The target is a chromosomal replication initiator DnaA C-terminal domain-containing protein from a Bacteroidales bacterium: MDKINIELHENCENWVMYEFAKRLGITPMQLIAPNKKPRISDVRQLYCKLRYELHGLTFVELGEELGRAHTTVRYGVLRINDLLRLNDKRTLAMWNRVRDISELPI

The starting binder is an antibody Fv: VH: EVQLVESGGGLVQPGGSLRLSCAASGFTLYYYRMHWVRQAPGKGLEWVAATLTLYSVRTYADSVKGRFTISADTSKNTAYLQMNSLRAEDTAVYYCARDLGPGSRVMGYWGQGTLVTVSS VL: DIQMTQSPSSLSASVGDRVTITCRASQSVMNDLAWYQQKPGKAPKLLIYSADTLQSGVPSRFSGSRSGTDFTLTISSLQPEDFATYYCQQYFDLWTFGQGTKVEIK

Computed backbone of the complex, before any changes:
Amino acid sequence: MDKINIELHENCENWVMYEFAKRLGITPMQLIAPNKKPRISDVRQLYCKLRYELHGLTFVELGEELGRAHTTVRYGVLRINDLLRLNDKRTLAMWNRVRDISELPI
Amino acid sequence: EVQLVESGGGLVQPGGSLRLSCAASGFTLYYYRMHWVRQAPGKGLEWVAATLTLYSVRTYADSVKGRFTISADTSKNTAYLQMNSLRAEDTAVYYCARDLGPGSRVMGYWGQGTLVTVSS
Amino acid sequence: DIQMTQSPSSLSASVGDRVTITCRASQSVMNDLAWYQQKPGKAPKLLIYSADTLQSGVPSRFSGSRSGTDFTLTISSLQPEDFATYYCQQYFDLWTFGQGTKVEIK
Repeated sequence: MDKINIELHENCENWVMYEFAKRLGITPMQLIAPNKKPRISDVRQLYCKLRYELHGLTFVELGEELGRAHTTVRYGVLRINDLLRLNDKRTLAMWNRVRDISELPI
Repeated sequence: EVQLVESGGGLVQPGGSLRLSCAASGFTLYYYRMHWVRQAPGKGLEWVAATLTLYSVRTYADSVKGRFTISADTSKNTAYLQMNSLRAEDTAVYYCARDLGPGSRVMGYWGQGTLVTVSS
Repeated sequence: DIQMTQSPSSLSASVGDRVTITCRASQSVMNDLAWYQQKPGKAPKLLIYSADTLQSGVPSRFSGSRSGTDFTLTISSLQPEDFATYYCQQYFDLWTFGQGTKVEIK
């Protein structure tokens, strides 16, 4: 069991990743693990969109969080935006379930 | 009213260390990205480092990685820049800046700066 | 790294003149471009963000625009208080400033 899995599961210091994963029925580990399955890649790209566009994280910070190069994160945000622009039904449904996750407690 | 007050600048020899402080008021530092930006005498602006305590992230310009550490103490509402292994090219006025709002990456509010001089 | 190249490095103009400053990004930064004004001995002041959005309290004679990777700051009628150095800054991927443009009053 690697250190990242333990930290995300046990203390929820990245509550946004936990909440995001929970709403889409996956685990935080599925976002981090080197998994290229198309479904998980789409979900990860939506996570990057949320964090970059609405929460103000940088591509470098997201890359460090996810174990990816910042250029991969940047590409992913642009790609998922293209899917949403084209009204991809599955992507839009997922986005609507997570787009209101707030960076601030209320 | 948002206010940022830098302190801790001074004269230091090459290889030395210095810690800058940015005392914030009018907002809770925890929720906003804080930056350090420097300006060498007669030169342009250079971004140095940023921290966002809410998400425990810190990011550095390549020119300072491994030598500078940005941090924040939320109980004192103060951000810091620990500068080690200082070089002559680190001589600059150091500004503290806050983003426009939560989730923004735009530097909306600035302090008046503190001068760091690295000289033999 | 994204480089920002401003032109001109300096200019002289008269009160009432239309002044245009340009900034070119080495790659796309979308609309994540800000303009700052800095007077001698003072901190920078935000003028424009998102390429064309005027910051609160900034006079309407300032405007910004984008064409691809080229960004323009325009002062429609130069005033004596506009004597300053102007910086562009991208915030798409980390933060990079242009080298600055000094505006001098004839």

The site spans the target's helical residues R51 to H55, the G56–T58 loop, helical surfaces from F59 to N81, and a loop bearing E103 and L104. Binder residues carry H: for the heavy chain or L: for the light, target residues have no prefix, and numbering is sequential along each chain. All structures and binding outcomes here come from computation, not measurement. Each step alters the working design, meaning the best so far.

Step 1. H:Y55 lies against R51, H55, L57 and E103, and H:P102 against L104. H:L54 grazes E103 and L104, while H:R58 has no steady partner. What do H:L54G, H:Y55G, H:R58T and H:P102I do?

Prediction: The variant is predicted to bind far more weakly, with no reliable placement on the target. Losing the tyrosine's broad packing may contribute, since glycine offers no side chain in return.

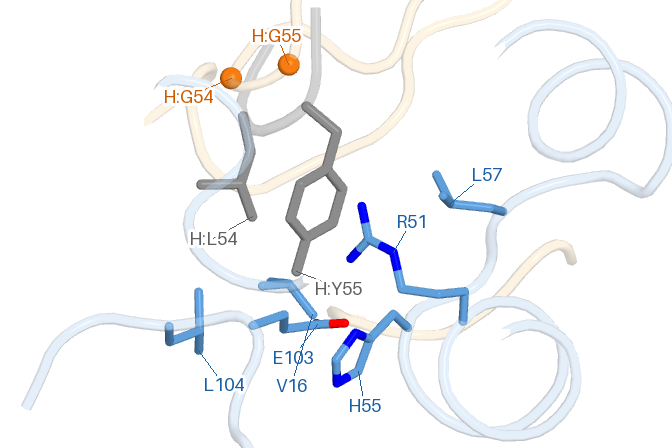
H:Y55G and H:L54G on the earlier pose, with old side chains gray, new ones orange, and target residues including R51, H55 and L104 blue. Dashes in these pictures mark polar contacts in a single prediction; the text follows the consensus of the predictions, so the two can differ.

Step 2. In CDR-H3, H:P102 touches L104 and H:G103 shares a backbone hydrogen bond with G56. What follows from H:P102R and H:G103S?

Prediction: Tighter binding is predicted, and both substitutions enter the working design. H:R102 forms a salt bridge with E103, while H:S103 trades the G56 bond for one to the L54 backbone and rests against H55. Pairing a positive charge with E103 plausibly helps.

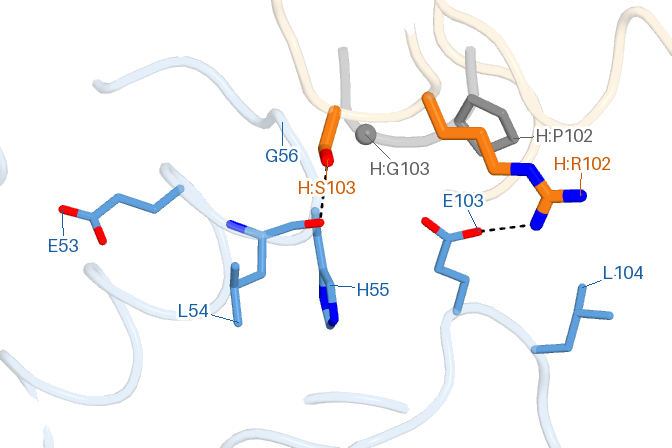
H:G103S and H:P102R beside L54, H55, G56 and E103.

Step 3. H:Y55 contacts R51, H55, L57 and E103, and H:R58 now brushes E61. L:D32 hydrogen-bonds to Y52, and L:W95 lies against T58. How do H:Y55K, H:R58T, L:D32Y and L:W95Y fare?

Prediction: This design is predicted to bind more tightly, so all four are kept. H:K55 makes a salt bridge with E65, despite nearing positive R51, and L:Y32 packs against Y52. H:T58 has no steady contact, and L:Y95 only grazes T58. The new bridge and added packing, including at E61 and E64, may outweigh losses such as the H:R102 salt bridge.

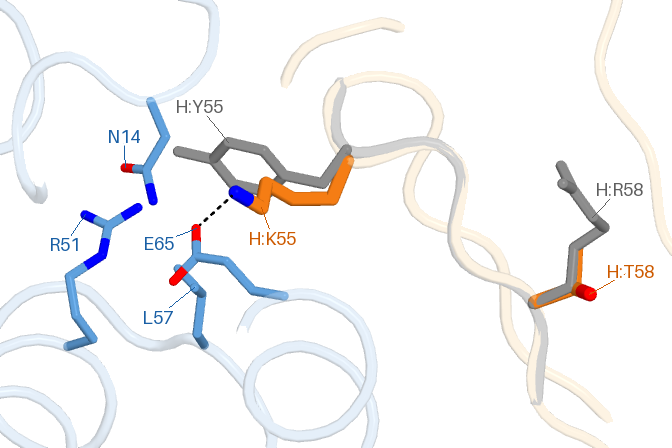
H:Y55K and H:R58T with R51, L57 and E65, the old binder overlaid on the new pose.

Step 4. H:R105 hydrogen-bonds to Y52 and to the backbones of Y52 and L57. L:F92 nestles among Y52, F59, R74 and L78. What happens with H:R105Y and L:F92Y?

Prediction: Modelled binding is much weaker, and no dependable pose emerges. Tyrosine probably cannot reproduce the arginine's several bonds, though the added hydroxyl at L:92 could also interfere.

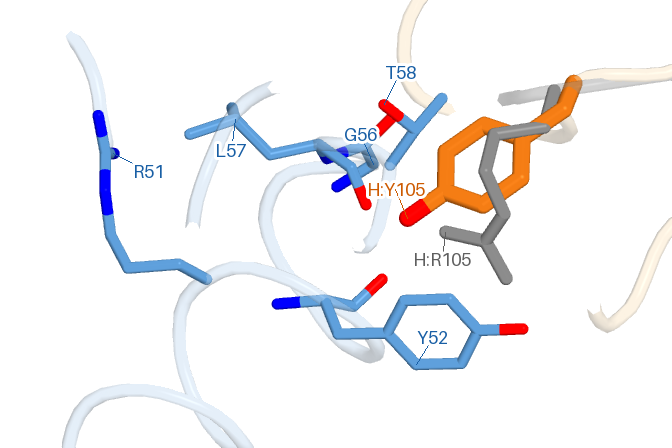
H:R105Y on the earlier pose, near Y52, G56 and L57.

Step 5. H:L52 rests against E61, and L:Y91 skims Y52. What is the effect of H:L52F with L:Y91L?

Prediction: The variant is predicted to bind more weakly. Both positions keep their contacts. Elsewhere, packing at V60 and H55 disappears while the E103 salt bridge returns and a G56 bond forms, leaving no clear explanation.

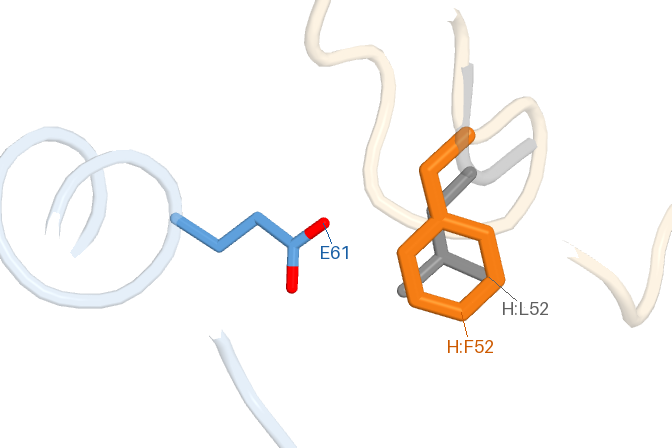
H:L52F beside E61.

Step 6. H:L52 meets E61, and H:R102 lightly touches H55, E103 and L104. L:Y32 packs against Y52, which L:Y91 skims. What comes of H:L52P, H:R102L, L:Y32F and L:Y91G?

Prediction: Far weaker binding is expected. H:L102 reaches G56 and L:F32 stays on Y52, but the binder shifts and loses the E65 salt bridge. Proline and glycine may disturb the shapes of their loops.

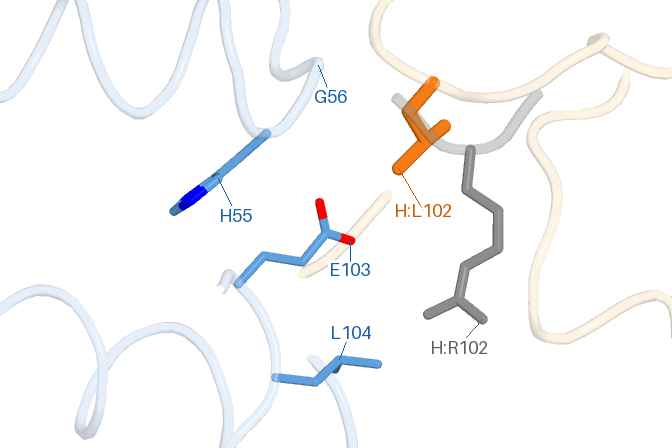
H:R102L with H55, G56, E103 and L104.

Step 7. H:R33 bonds to the G56 backbone, touches T58 and pairs with E61. H:V57 sits against E61 and E64. How does the binder respond to H:R33Y and H:V57R?

Prediction: It is predicted to bind much more weakly and cannot be placed with confidence. Tyrosine cannot form the E61 salt bridge, and a new arginine near the glutamates apparently does not compensate.

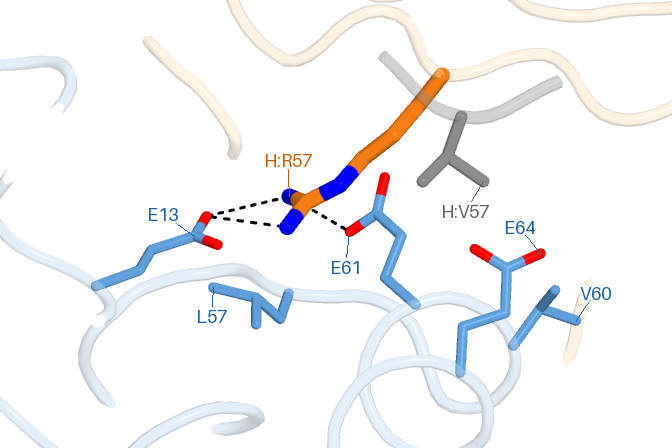
H:V57R near V60, E61 and E64.

Step 8. H:K55 pairs with E65, H:V57 contacts E61 and E64, H:S103 touches H55, and L:M30 meets L78. What about H:K55Y, H:V57I, H:S103G and L:M30L?

Prediction: Computed binding weakens greatly, and the pose moves. H:Y55 hydrogen-bonds to R51, H:I57 contacts L57 and E61, and H:G103 regains its G56 bond, but L:L30 scarcely reaches L78. Giving up the E65 bridge and several packing contacts may cost more than the new bonds repay.

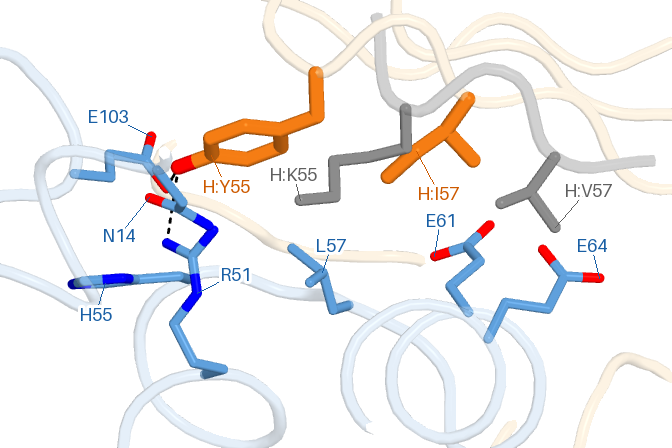
H:K55Y and H:V57I with R51, L57, E61 and E64.

Step 9. H:L52, H:V57 and H:T59 together cover V60, E61 and E64. L:D93 touches F59, hydrogen-bonds to H70 and forms a salt bridge with R74. What do H:L52H, H:V57F, H:T59K and L:D93E bring?

Prediction: The design is predicted to bind far more weakly, without a trustworthy pose. Glutamate preserves the charge at L:93 but may overreach, or the larger CDR-H2 side chains may crowd the helix.

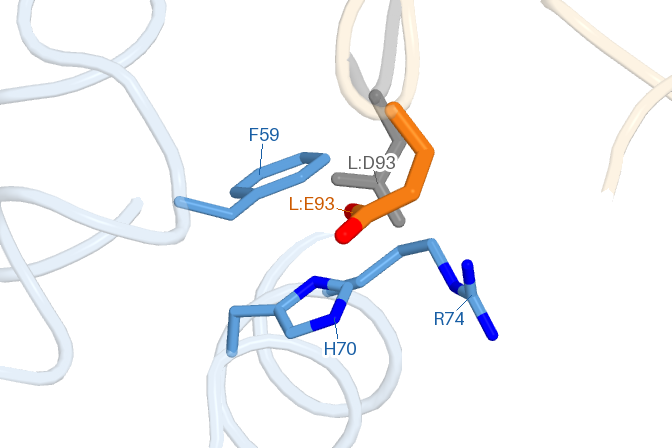
L:D93E on the earlier pose, with F59, H70 and R74.

Step 10. H:L52 lies against E61, while L:D93 engages F59, H70 and R74. Where do H:L52D and L:D93I lead?

Prediction: Much weaker binding is predicted, and the complex is uncertain. Charge is a likely cause, since one substitution puts an acid beside E61 and the other removes the acid paired with R74.

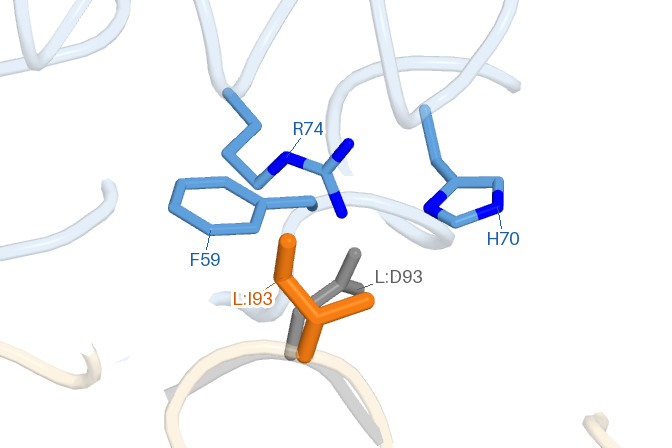
L:D93I on the earlier pose, beside F59, H70 and R74.

Step 11. H:L52 contacts E61, H:S103 contacts H55, L:D93 holds H70 and R74, and L:L94 grazes V60. What results from H:L52E, H:S103P, L:D93G and L:L94I?

Prediction: The variant finds no convincing pose and is predicted to bind far more weakly. The same charge problems may apply, and proline could also distort CDR-H3.

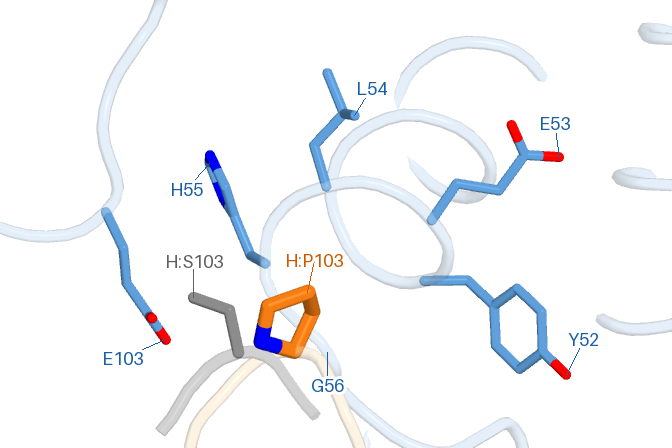
H:S103P on the earlier pose, near L54, H55 and G56.

Step 12. H:S103 rests on H55, and L:D93 bonds to H70 and R74. What if both become hydrophobic, through H:S103I and L:D93F?

Prediction: Binding is expected to be far weaker, with no reliable structure. Phenylalanine cannot supply the aspartate's hydrogen bond or salt bridge, a plausible cause, although the isoleucine's share is unknown.

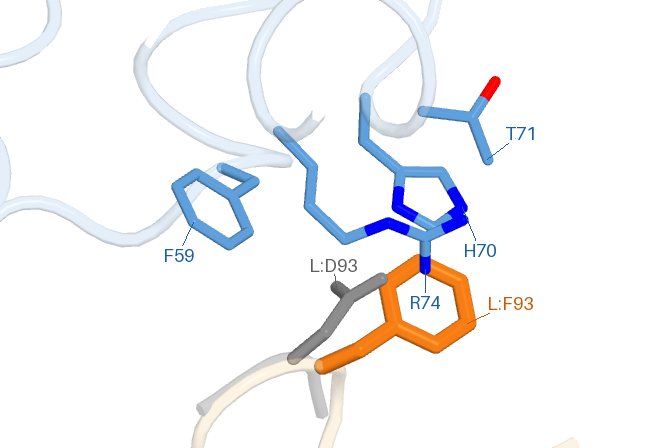
L:D93F on the earlier pose, with F59, H70, T71 and R74.

Step 13. H:R105 bonds to the Y52 and L57 backbones, and L:F92 contacts Y52, F59, R74 and L78. How do H:R105D and L:F92Y perform?

Prediction: Predicted binding falls steeply, leaving the placement unresolved. Aspartate cannot donate hydrogen bonds to backbone carbonyls, which may explain it. As in step 4, however, L:F92Y could contribute.

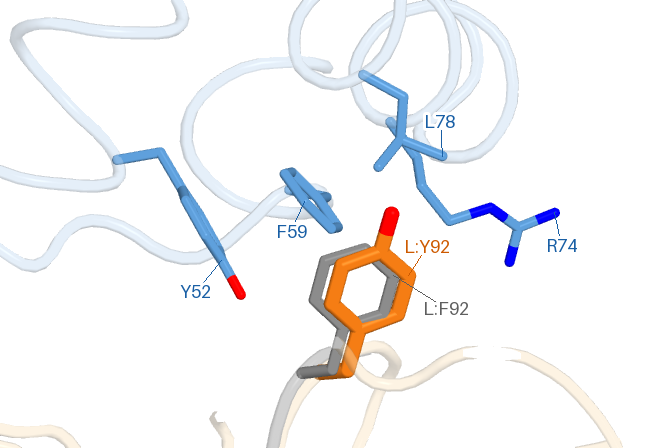
L:F92Y on the earlier pose, among Y52, F59, R74 and L78.

Step 14. H:K55 pairs with E65, H:V57 meets E61 and E64, H:S103 touches H55, and H:R105 holds Y52 and L57. What is the outcome of H:K55T, H:V57W, H:S103Y and H:R105I?

Prediction: This combination is predicted to bind much more weakly and yields no credible pose. Removing two positive side chains and adding two bulky rings probably harms both polar bonding and fit.

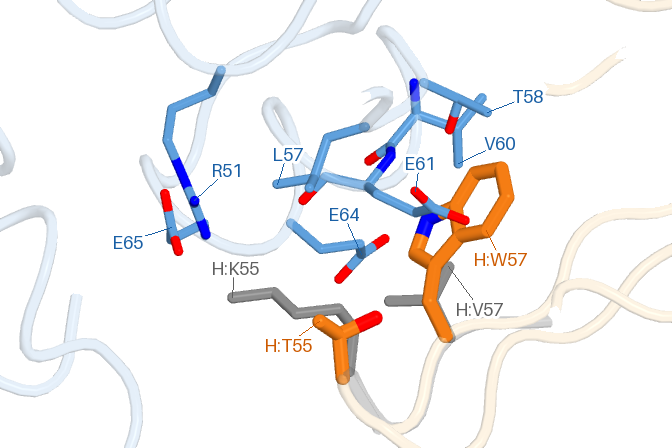
H:K55T and H:V57W on the earlier pose, near R51, E61, E64 and E65.

Step 15. H:S103 contacts H55, while H:R105 bonds to Y52 and L57 and lies along G56 and T58. What changes with H:S103L and H:R105K?

Prediction: The variant is predicted to bind more tightly and becomes the working design. H:L103 packs against both H55 and E103, and H:R102 recovers its E103 salt bridge. H:K105 gives up the bond to the Y52 side chain but keeps both backbone bonds and adds packing against L57. Lysine seems to preserve the positive donor while leucine extends the contact surface, though neither is tested alone.

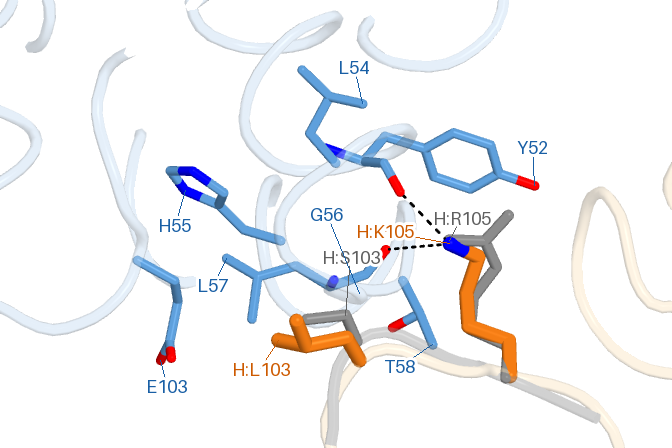
H:R105K and H:S103L with Y52, H55, L57 and E103.

Step 16. H:T59 sits against V60, and L:Y32 against Y52. What do H:T59V and L:Y32P do?

Prediction: Far weaker binding is predicted. H:V59 still meets V60, but L:P32 hardly reaches Y52, and the E103 salt bridge is lost. Removing the aromatic contact is a likely contributor.

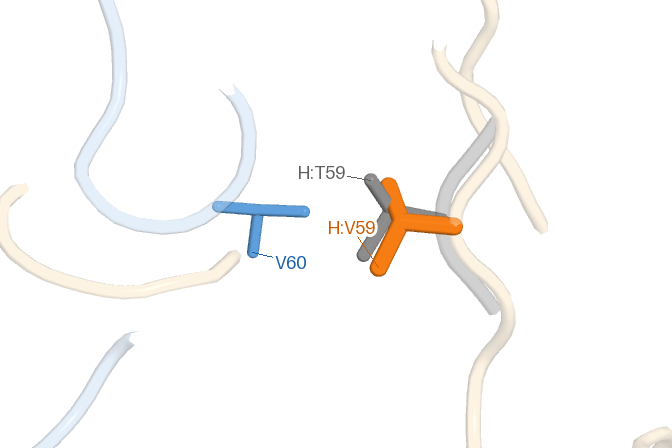
H:T59V beside V60.

The best design overall comes from step 15 and is predicted to bind far more tightly than the start, with a confidently modelled interface. It carries H:Y55K, H:R58T, H:P102R, H:G103L, H:R105K, L:D32Y and L:W95Y: VH: EVQLVESGGGLVQPGGSLRLSCAASGFTLYYYRMHWVRQAPGKGLEWVAATLTLKSVTTYADSVKGRFTISADTSKNTAYLQMNSLRAEDTAVYYCARDLGRLSKVMGYWGQGTLVTVSS VL: DIQMTQSPSSLSASVGDRVTITCRASQSVMNYLAWYQQKPGKAPKLLIYSADTLQSGVPSRFSGSRSGTDFTLTISSLQPEDFATYYCQQYFDLYTFGQGTKVEIK

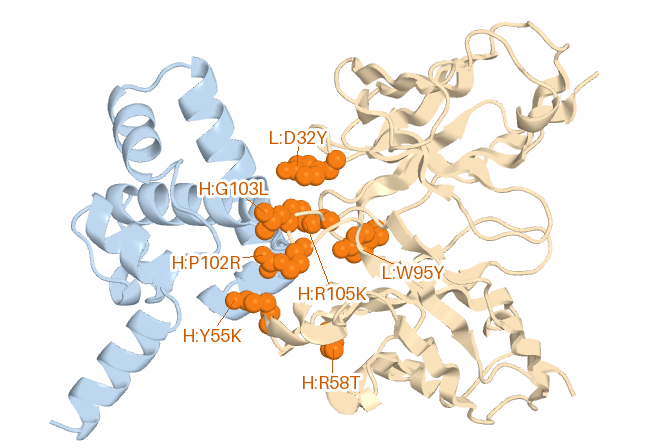
The final complex, with the target pale blue, the binder pale orange, and side chains that differ from the start as orange spheres.

Against this target, the predictions favor matched charges: H:R33 facing E61, H:K55 facing E65, H:R102 facing E103, and a short acid at L:93 for R74 and H70. At H:105 they favor a long, positive hydrogen-bond donor that reaches the Y52 and L57 backbones. The preferred packing uses aromatic rings at L:32 and L:92 around Y52, leucine at H:103 against H55, and moderate aliphatic side chains at H:52 and H:57 along E61.

They disfavor designs that replace L:D93, remove the charge at H:33 or H:105, put an acid or ring at H:52, enlarge H:57, add a hydroxyl at L:92, or introduce proline into the contact loops. Because every step combines substitutions, these preferences at single positions remain inferences.